The surface that this binder covers on its target, a helix-turn-helix transcriptional regulator from Campylobacterota, has two chemical characters. One part is a loop rich in valine and proline, together with its flanking strands. The other is largely helical and polar, and carries several positively charged side chains. The binder is a 75-residue minibinder that meets this surface with its second and third helices.

Target sequence: MEIFYQDKTYNCSFELAVDMFGGKWKGLVLWNLNNGVMRNGELKRAIPKITQKMLTQTLRDLETHKLITRKVYQVVPPKVEYTITDEAKKLIPILQSIQDWGDYMVSNLTHNASAFEQ

Starting binder: QDRARARRMLDRLRRGGSAALATWVELLEIALARFDFSDPAEVLDWQDSAQDALNDLEEEEEEEEEEEEEEEEAQ

Predicted structure:
């Protein structure tokens, strides 16, 4: 059964979900935004390995999929703030499960390395 | 040193000539003239704002380059 979303078709809802939040950086950005509203510079400092270009692209993609909102304040100096949407907050337990599985894998790697020394 | 770097960032934004960023650039100029940059938080705030504008400017320029390449390939 095909799914149509934003001029794309998907074979199933899993494929759609991976397209919307998958990849190296989207989850990290959402994870940080779950703690509160952030600016581009604040996100860059929280995720120092990301390049500025990749962060800008990641924020654009997330906004396109309506997982974050971008708000411009015409104050002095002007600022842009990013906020996680209620839809994207539903992903946070999923991101936590990914973190938990990663923690399990790290523990297994450390334990196996110690066992090798036997 | 911070003021000289800020002036260079504003000069880059002005050379880009983006109509979409014109108000942003003017507000950055007002902030630069009004604020005492001895407070590191105010300096960071101004720099984050200027970087946001630079990011948008660079994206505009990349989109224009892609459109020009597509037109040339169509010829």
């Amino acid at each position: 059964m095909e799914i149509f979303y934003q001029d794309k078709t998907y074979n199933c809802s899993f494929e759609l979900a991976v397209d919307m939040f998958g990849g190296k950086w989207k989850g990290l950005v959402l994870w940080n935004l779950n703690n509160g509203v952030m600016r581009n510079g604040e996100l860059k400092r929280a995720i120092p390995k990301i390049t500025q270009k990749m962060l800008t692209q990641t924020l654009r993609d997330l906004e396109t999929h309506k997982l974050i909102t971008r708000k411009v304040y015409q104050v002095v100096p002007p600022k842009v703030e990013y906020t996680i949407t209620d839809e994207a907050k539903k992903l946070i337990p999923i991101l936590q499960s990914i973190q938990d599985w990663g923690d399990y894998m790290v523990s297994n790697l450390t334990h196996n390395a110690s066992a090798f020394e036997q | 040193q911070d003021r000289a770097r800020a002036r260079r960032m504003l000069d880059r934004l002005r050379r880009g000539g983006s109509a979409a960023l014109a108000t942003w650039v003017e507000l950055l100029e007002i902030a630069l003239a009004r604020f005492d940059f001895s407070d590191p938080a105010e300096v960071l705030d101004w720099q984050d704002s200027a970087q946001d504008a630079l990011n948008d400017l660079e994206e505009e320029e990349e989109e224009e380059e892609e459109e020009e390449e597509e037109e040339e390939e169509a010829q």

At the start, helix 2 of the binder lays W24, L27, L28, I30 and A31 against the target segment from V72 to V80. On helix 3, D45, D48, D56, E59 and E62 form salt bridges with target R39, R45, R70, R60 and K53, respectively.

All structures and changes in binding described here are computed, not measured in a laboratory. Each mutant is made from, and compared with, the best design so far, called the reference. Residues belong to the binder unless marked as the target's.

## Mutant 1: T23->R

T23->R seems not to matter for predicted binding. Threonine and arginine at this helix 2 position both merely graze target Q74, so the longer, charged side chain finds no new partner. The starting design remains the reference.

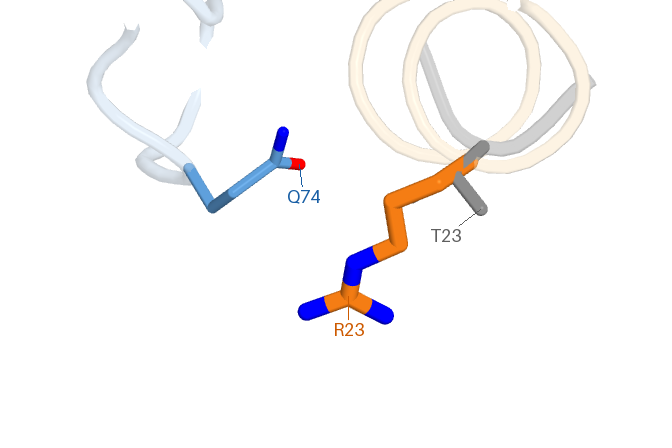
T23->R beside target Q74, with the old side chain in gray, the new one in orange and target residues in blue. Throughout, dashed lines are the polar contacts of just the one model drawn; some don't hold up in repeat predictions, and the text doesn't count them.

## Mutant 2: W24->M and L44->E

If W24->M and L44->E are introduced, binding is predicted to weaken. The broad ring of W24 lies against target V72, P78 and V80, whereas methionine reaches only P78. On helix 3, E44 turns a packing contact with target R45 into a salt bridge, but D48 loses its own bridge to that arginine. The mutant may therefore give up nonpolar contact for little electrostatic return, and it is set aside.

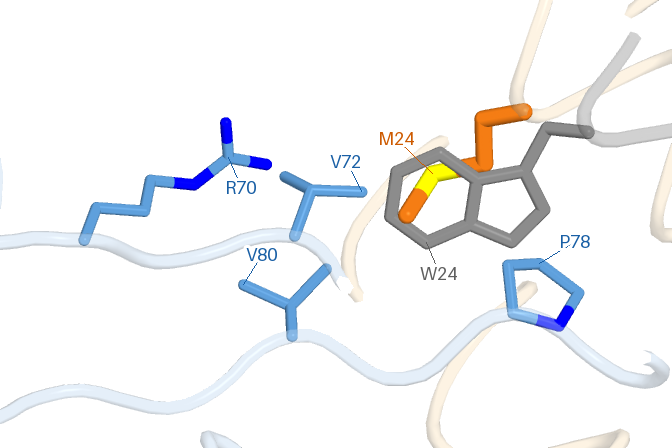
W24->M with target R70, V72, P78 and V80.

## Mutant 3: W46->L and D56->E

The combination of W46->L and D56->E seems to hurt predicted binding badly. In the reference, W46 brushes target P77 and D56 pairs with target R70. The mutant cannot be placed reliably on the target, so there are no new contacts to show whether the lost ring or the longer acid is responsible.

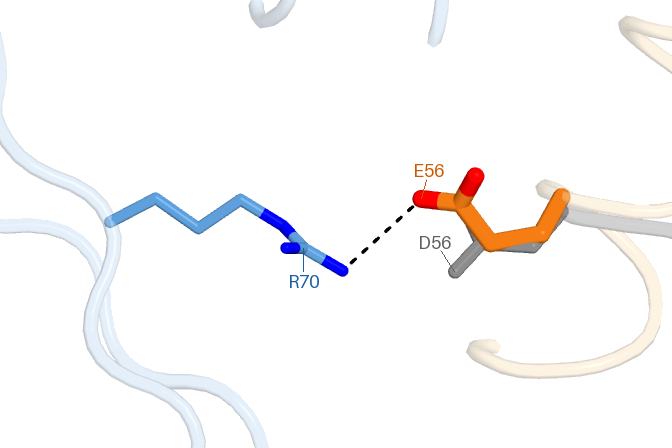
D56->E beside target R70.

## Mutant 4: A31->L and D52->L

In modelled binding, the variant with A31->L and D52->L is severely impaired. A31 sits against target V76 and P77, and D52 against target V80, but with the leucines no dependable complex emerges. Both sites may have too little room for a bulkier side chain, although neither mutation is tested alone.

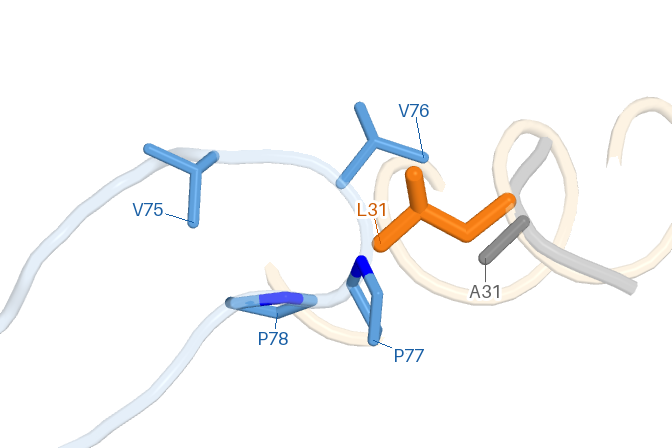
A31->L, laid onto the earlier design's pose, with target V75, V76, P77 and P78.

## Mutant 5: D48->F and D56->N

Carrying D48->F and D56->N, the binder is expected to bind far more weakly than the reference. The mutations remove the charges that pair with target R45 and R70, and the binder's position becomes uncertain. A poorer match to this basic surface is a plausible cause.

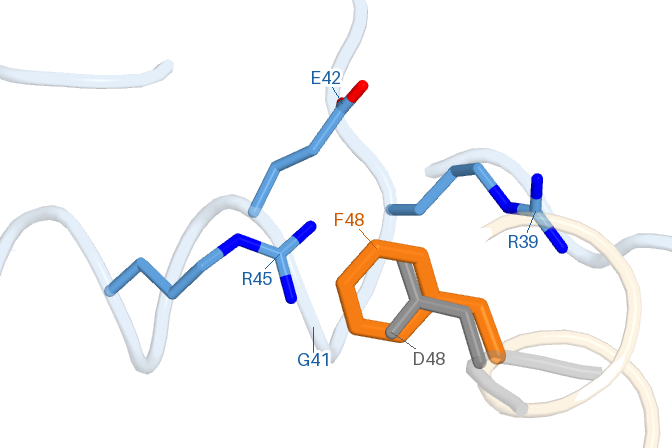
D48->F, laid onto the earlier design's pose, with target R39, G41, E42 and R45.

## Mutant 6: D56->M

Against the target, D56->M makes for an essentially unchanged binder in the prediction. The salt bridge to target R70 gives way to glancing contact with target R70 and V80. Meanwhile W24 gains packing on target K79, and S49 on target P78, which may offset the loss. The mutation is not kept.

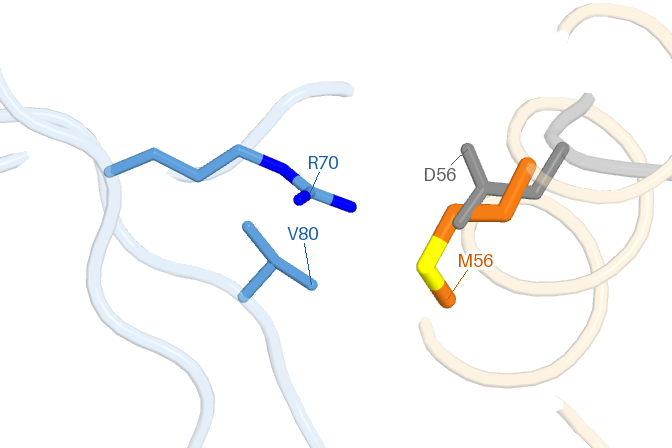
D56->M with target R70 and V80.

## Mutant 7: E59->K and E62->A

E59->K with E62->A appears to reduce computed binding. Lysine at position 59 still lies against target R60, but it puts a like charge where there was a salt bridge. Alanine at 62 loses the bridge to target K53 and finds no steady partner. These helix 3 acids probably help by complementing the target's positive charge, and both are retained.

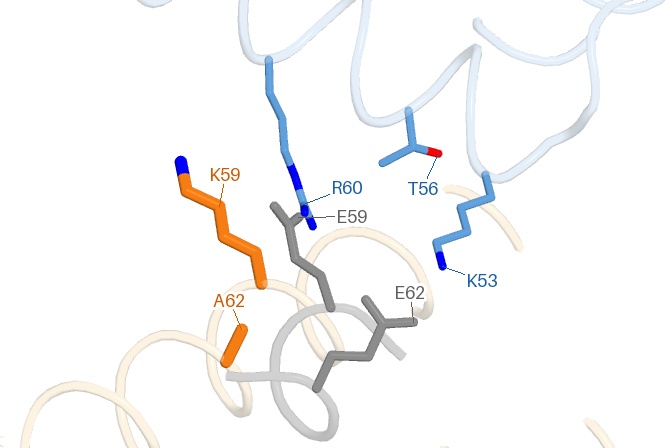
E59->K and E62->A with target K53, T56 and R60.

## Mutant 8: D45->N and D52->T

If D45->N and D52->T are introduced, binding is predicted to improve. N45 holds target R39 by a hydrogen bond in place of a salt bridge, and T52 rests on target V80 as the aspartate did. Nearby, N55 gains hydrogen bonds to target N40 and Q52 and packs against target T56.

Threonine, uncharged and bearing a methyl group, is plausibly a better neighbor for valine than a carboxylate is, though the credit cannot be divided between the mutations. This mutant becomes the reference.

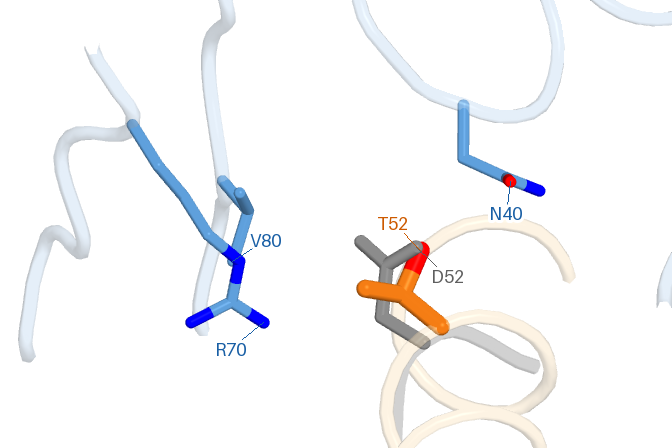
D52->T with target N40, R70 and V80.

## Mutant 9: T23->R

The T23->R change, made in the new reference, seems to help predicted binding. Position 23 still only grazes target Q74, so its own contacts do not explain the gain. Elsewhere, F35 settles against target V76 and P77, and S49 against P77, while L27 and L44 lose their packing on target Q74 and R45. Comparison with mutant 1 shows that a mutation's effect can depend on its background. R23 is carried forward.

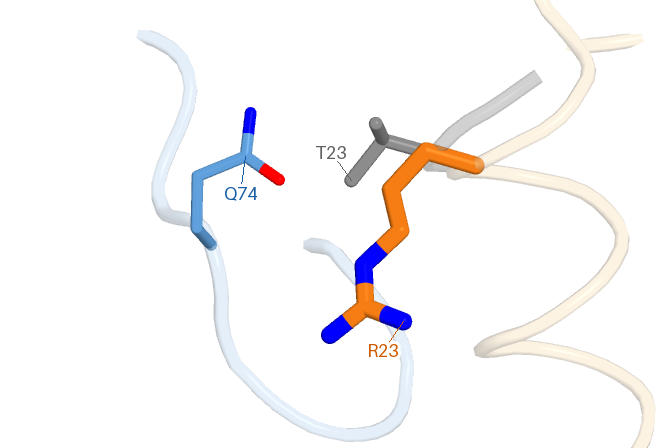
T23->R beside target Q74.

## Mutant 10: R23->H and D48->H

In computed binding, the variant with R23->H and D48->H is greatly impaired, and it has no reliable placement. R23 makes only slight contact with target Q74. D48, by contrast, now lies against target R39, forms a salt bridge with it and accepts a hydrogen bond from the backbone of target G41. Loss of this aspartate is thus the likelier cause.

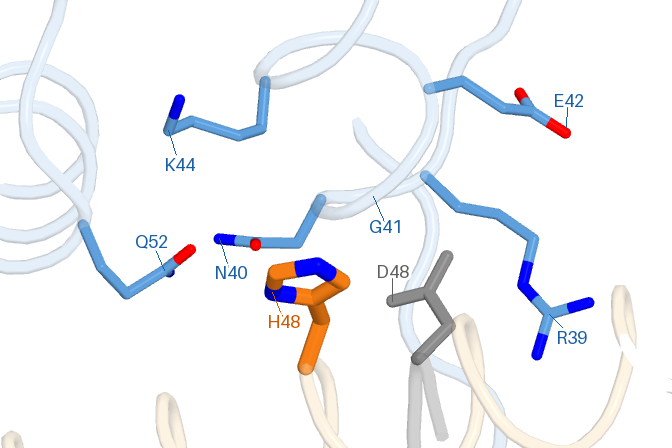
D48->H with target R39, N40, G41, E42, K44 and Q52.

## Mutant 11: R23->N and I30->V

Carrying R23->N and I30->V, the binder is expected to bind about as well as the reference. N23 skims target Q74 as arginine did, and the smaller V30 still reaches target V76. D56 gains a salt bridge to target R60, while L28 loses its packing on target P78. Both mutated sites appear to allow some variation, but the reference stands.

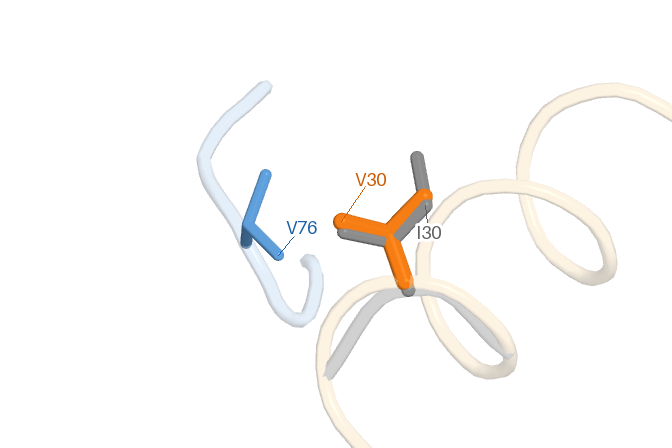
I30->V beside target V76.

## Mutant 12: D56->M

Against the target, D56->M now makes for a far worse predicted binder. As in mutant 6, methionine gives up the salt bridge to target R70 and only brushes R70 and V80. This time D48 also loses its hold on target R39 and G41, despite added packing along helix 2. The present arrangement of helix 3 may depend on D56 in a way that the starting one does not.

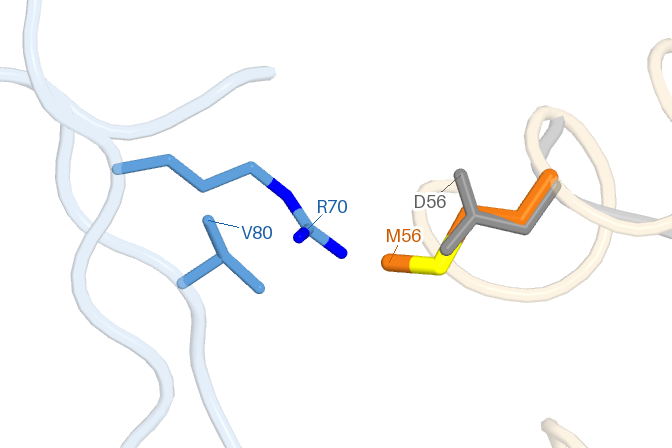
D56->M with target R70 and V80.

## Mutant 13: N45->H and D56->N

N45->H with D56->N seems to do great harm to modelled binding. H45 loses the hydrogen bond to target R39 and scarcely meets target R39 or P77. N56 keeps the shape of aspartate without its charge, and the bridge to target R70 disappears. D48 again lets go of target R39, a resemblance to mutant 12 that suggests the charge at position 56 matters in this background.

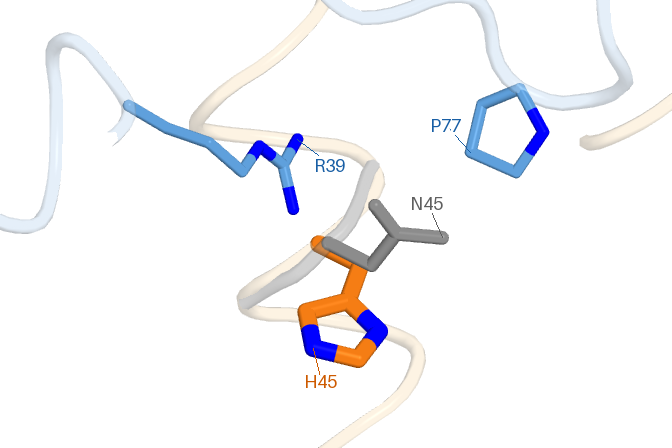
N45->H with target R39 and P77.

## Mutant 14: D48->H and N55->Y

If D48->H and N55->Y are introduced, binding is predicted to weaken sharply. H48 leaves target R39 and G41 for target N40, T56, V80 and Y82. Y55 exchanges the asparagine's hydrogen bonds to target N40, Q52 and T56 for hydrogen bonding to target Q57 and packing on target T56, Q57 and R60.

The binder shifts, and N45 loses its bond to target R39. The larger rings may win their contacts at the price of displacing helix 3.

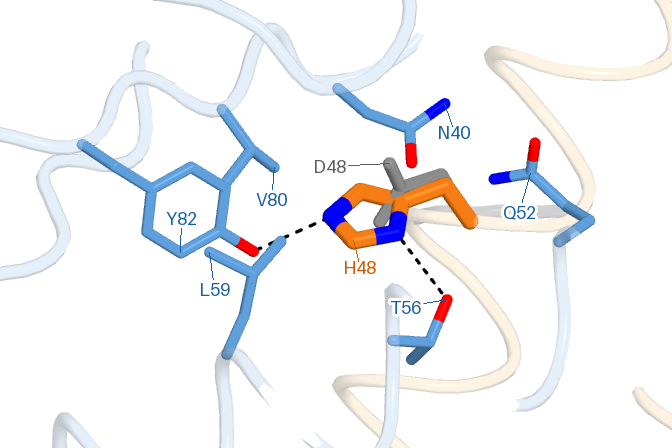
D48->H, with the old binder laid onto the new pose, among target N40, Q52, T56, L59, V80 and Y82.

## Mutant 15: L28->I and A31->F

The pair L28->I and A31->F seems to hurt predicted binding severely, leaving no trustworthy complex. In the reference, L28 rests on target P78, and A31 on target V76 and P77. As in mutant 4, a large residue at 31 may hold helix 2 away from the loop, though in each case a second mutation could contribute.

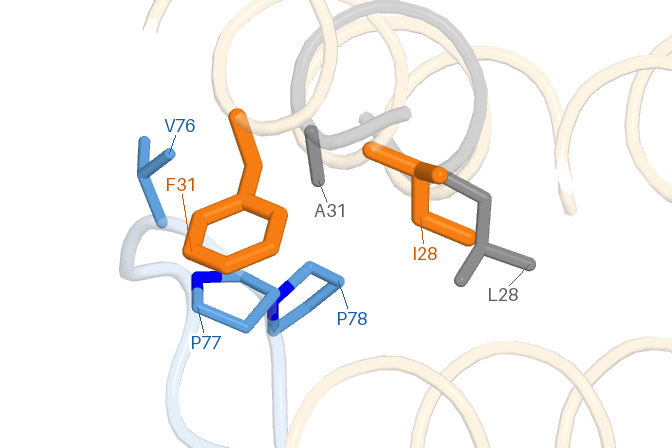
A31->F and L28->I with target V76, P77 and P78.

## Mutant 16: Q51->F and E59->M

In modelled binding, the variant with Q51->F and E59->M is strongly impaired. Q51 lies against target Q52, whereas phenylalanine makes no lasting contact. M59 packs along target T56, Q57 and R60 but cannot form the glutamate's salt bridge to R60. Taken with mutant 7, this suggests that packing is a poor substitute for charge pairing on this polar helix of the target.

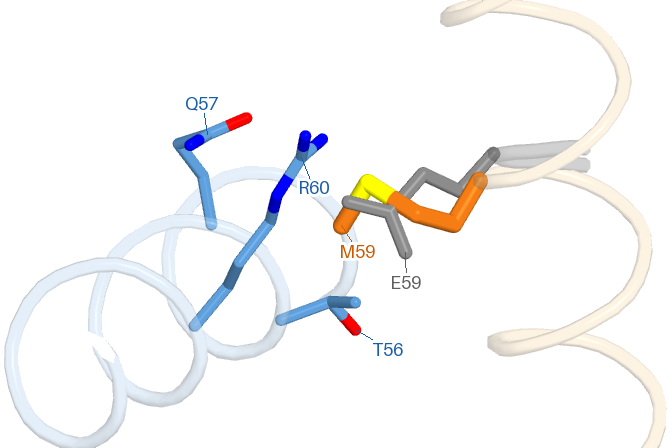
E59->M with target T56, Q57 and R60.

## Mutant 17: W24->R and L44->E

Carrying W24->R and L44->E, the binder is expected to bind more strongly than the reference. L44 hardly reaches target R45, but E44 forms a salt bridge with it. Because D48 is now engaged with target R39, the acids presumably no longer compete as they may in mutant 2.

Where tryptophan covered target P78 and V80, R24 packs on target V72 and P78, although its charge comes close to target R70. Neither mutation is isolated, and both enter the reference.

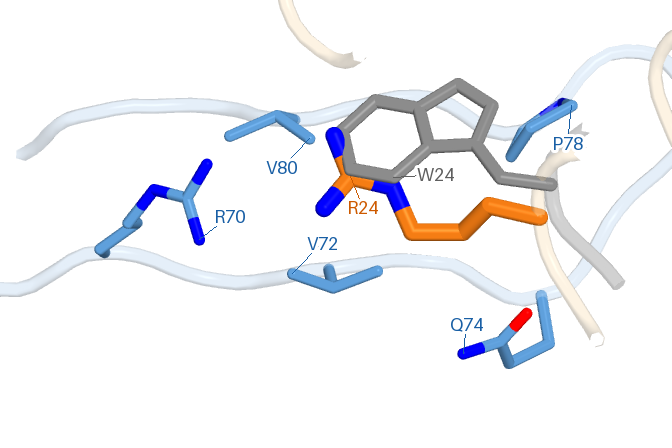
W24->R with target R70, V72, Q74, P78 and V80.

## Mutant 18: G16->A and R24->M

Against the target, G16->A with R24->M makes for a worse binder in the prediction. Position 16, on helix 1, has no steady target contact before or after. M24 removes the like charge near target R70, but it loses target V72 and touches only target P78, as in mutant 2. Reduced packing is a likely cause, though an effect of A16 on the fold cannot be excluded. Neither mutation is kept.

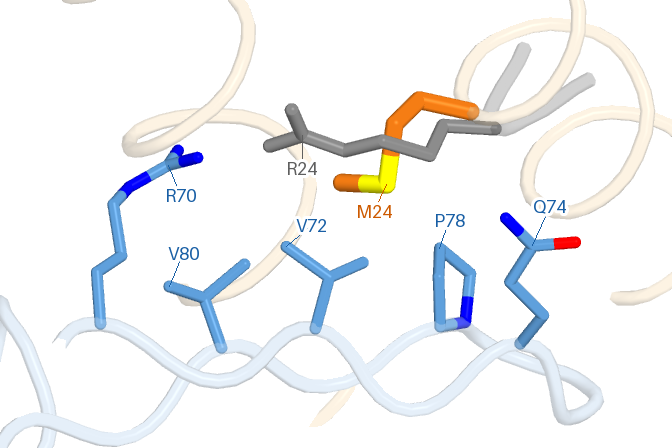
R24->M with target R70, V72, Q74, P78 and V80.

## The resulting design

The best design is mutant 17, which carries T23->R, W24->R, L44->E, D45->N and D52->T. It is predicted to bind far better than the starting design, and its interface is modelled with confidence.

Final binder: QDRARARRMLDRLRRGGSAALARRVELLEIALARFDFSDPAEVENWQDSAQTALNDLEEEEEEEEEEEEEEEEAQ

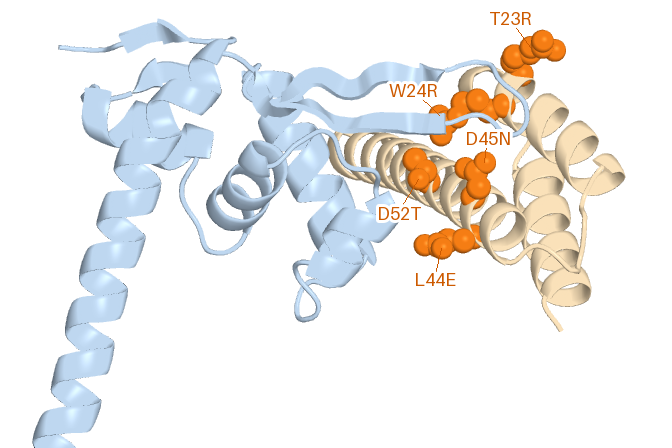
The final complex, with the target in pale blue, the binder in pale orange and side chains that differ from the start as orange spheres.

Against the target's valine- and proline-rich loop, the predictions favor close nonpolar packing from L27, L28, I30 and W46, with a small residue at 31. Position 24 does best with a side chain that can reach target V72 as well as P78, as arginine does.

Along helix 3, they favor acids at 44, 48, 56, 59 and 62, facing target R45, R39, R70, R60 and K53, respectively. Between these, compact uncharged residues fare well: N45 beside target R39, T52 on target V80, and N55 against target Q52 and T56.

The predictions argue against bulk at 31, rings at 48 or 55, methionine at 24, and loss of the acids at 48, 56 or 59. Most of these warnings rest on paired mutations, and the results at 23 and 56 show that a mutation with no predicted effect in one design needs testing again once the interface around it changes.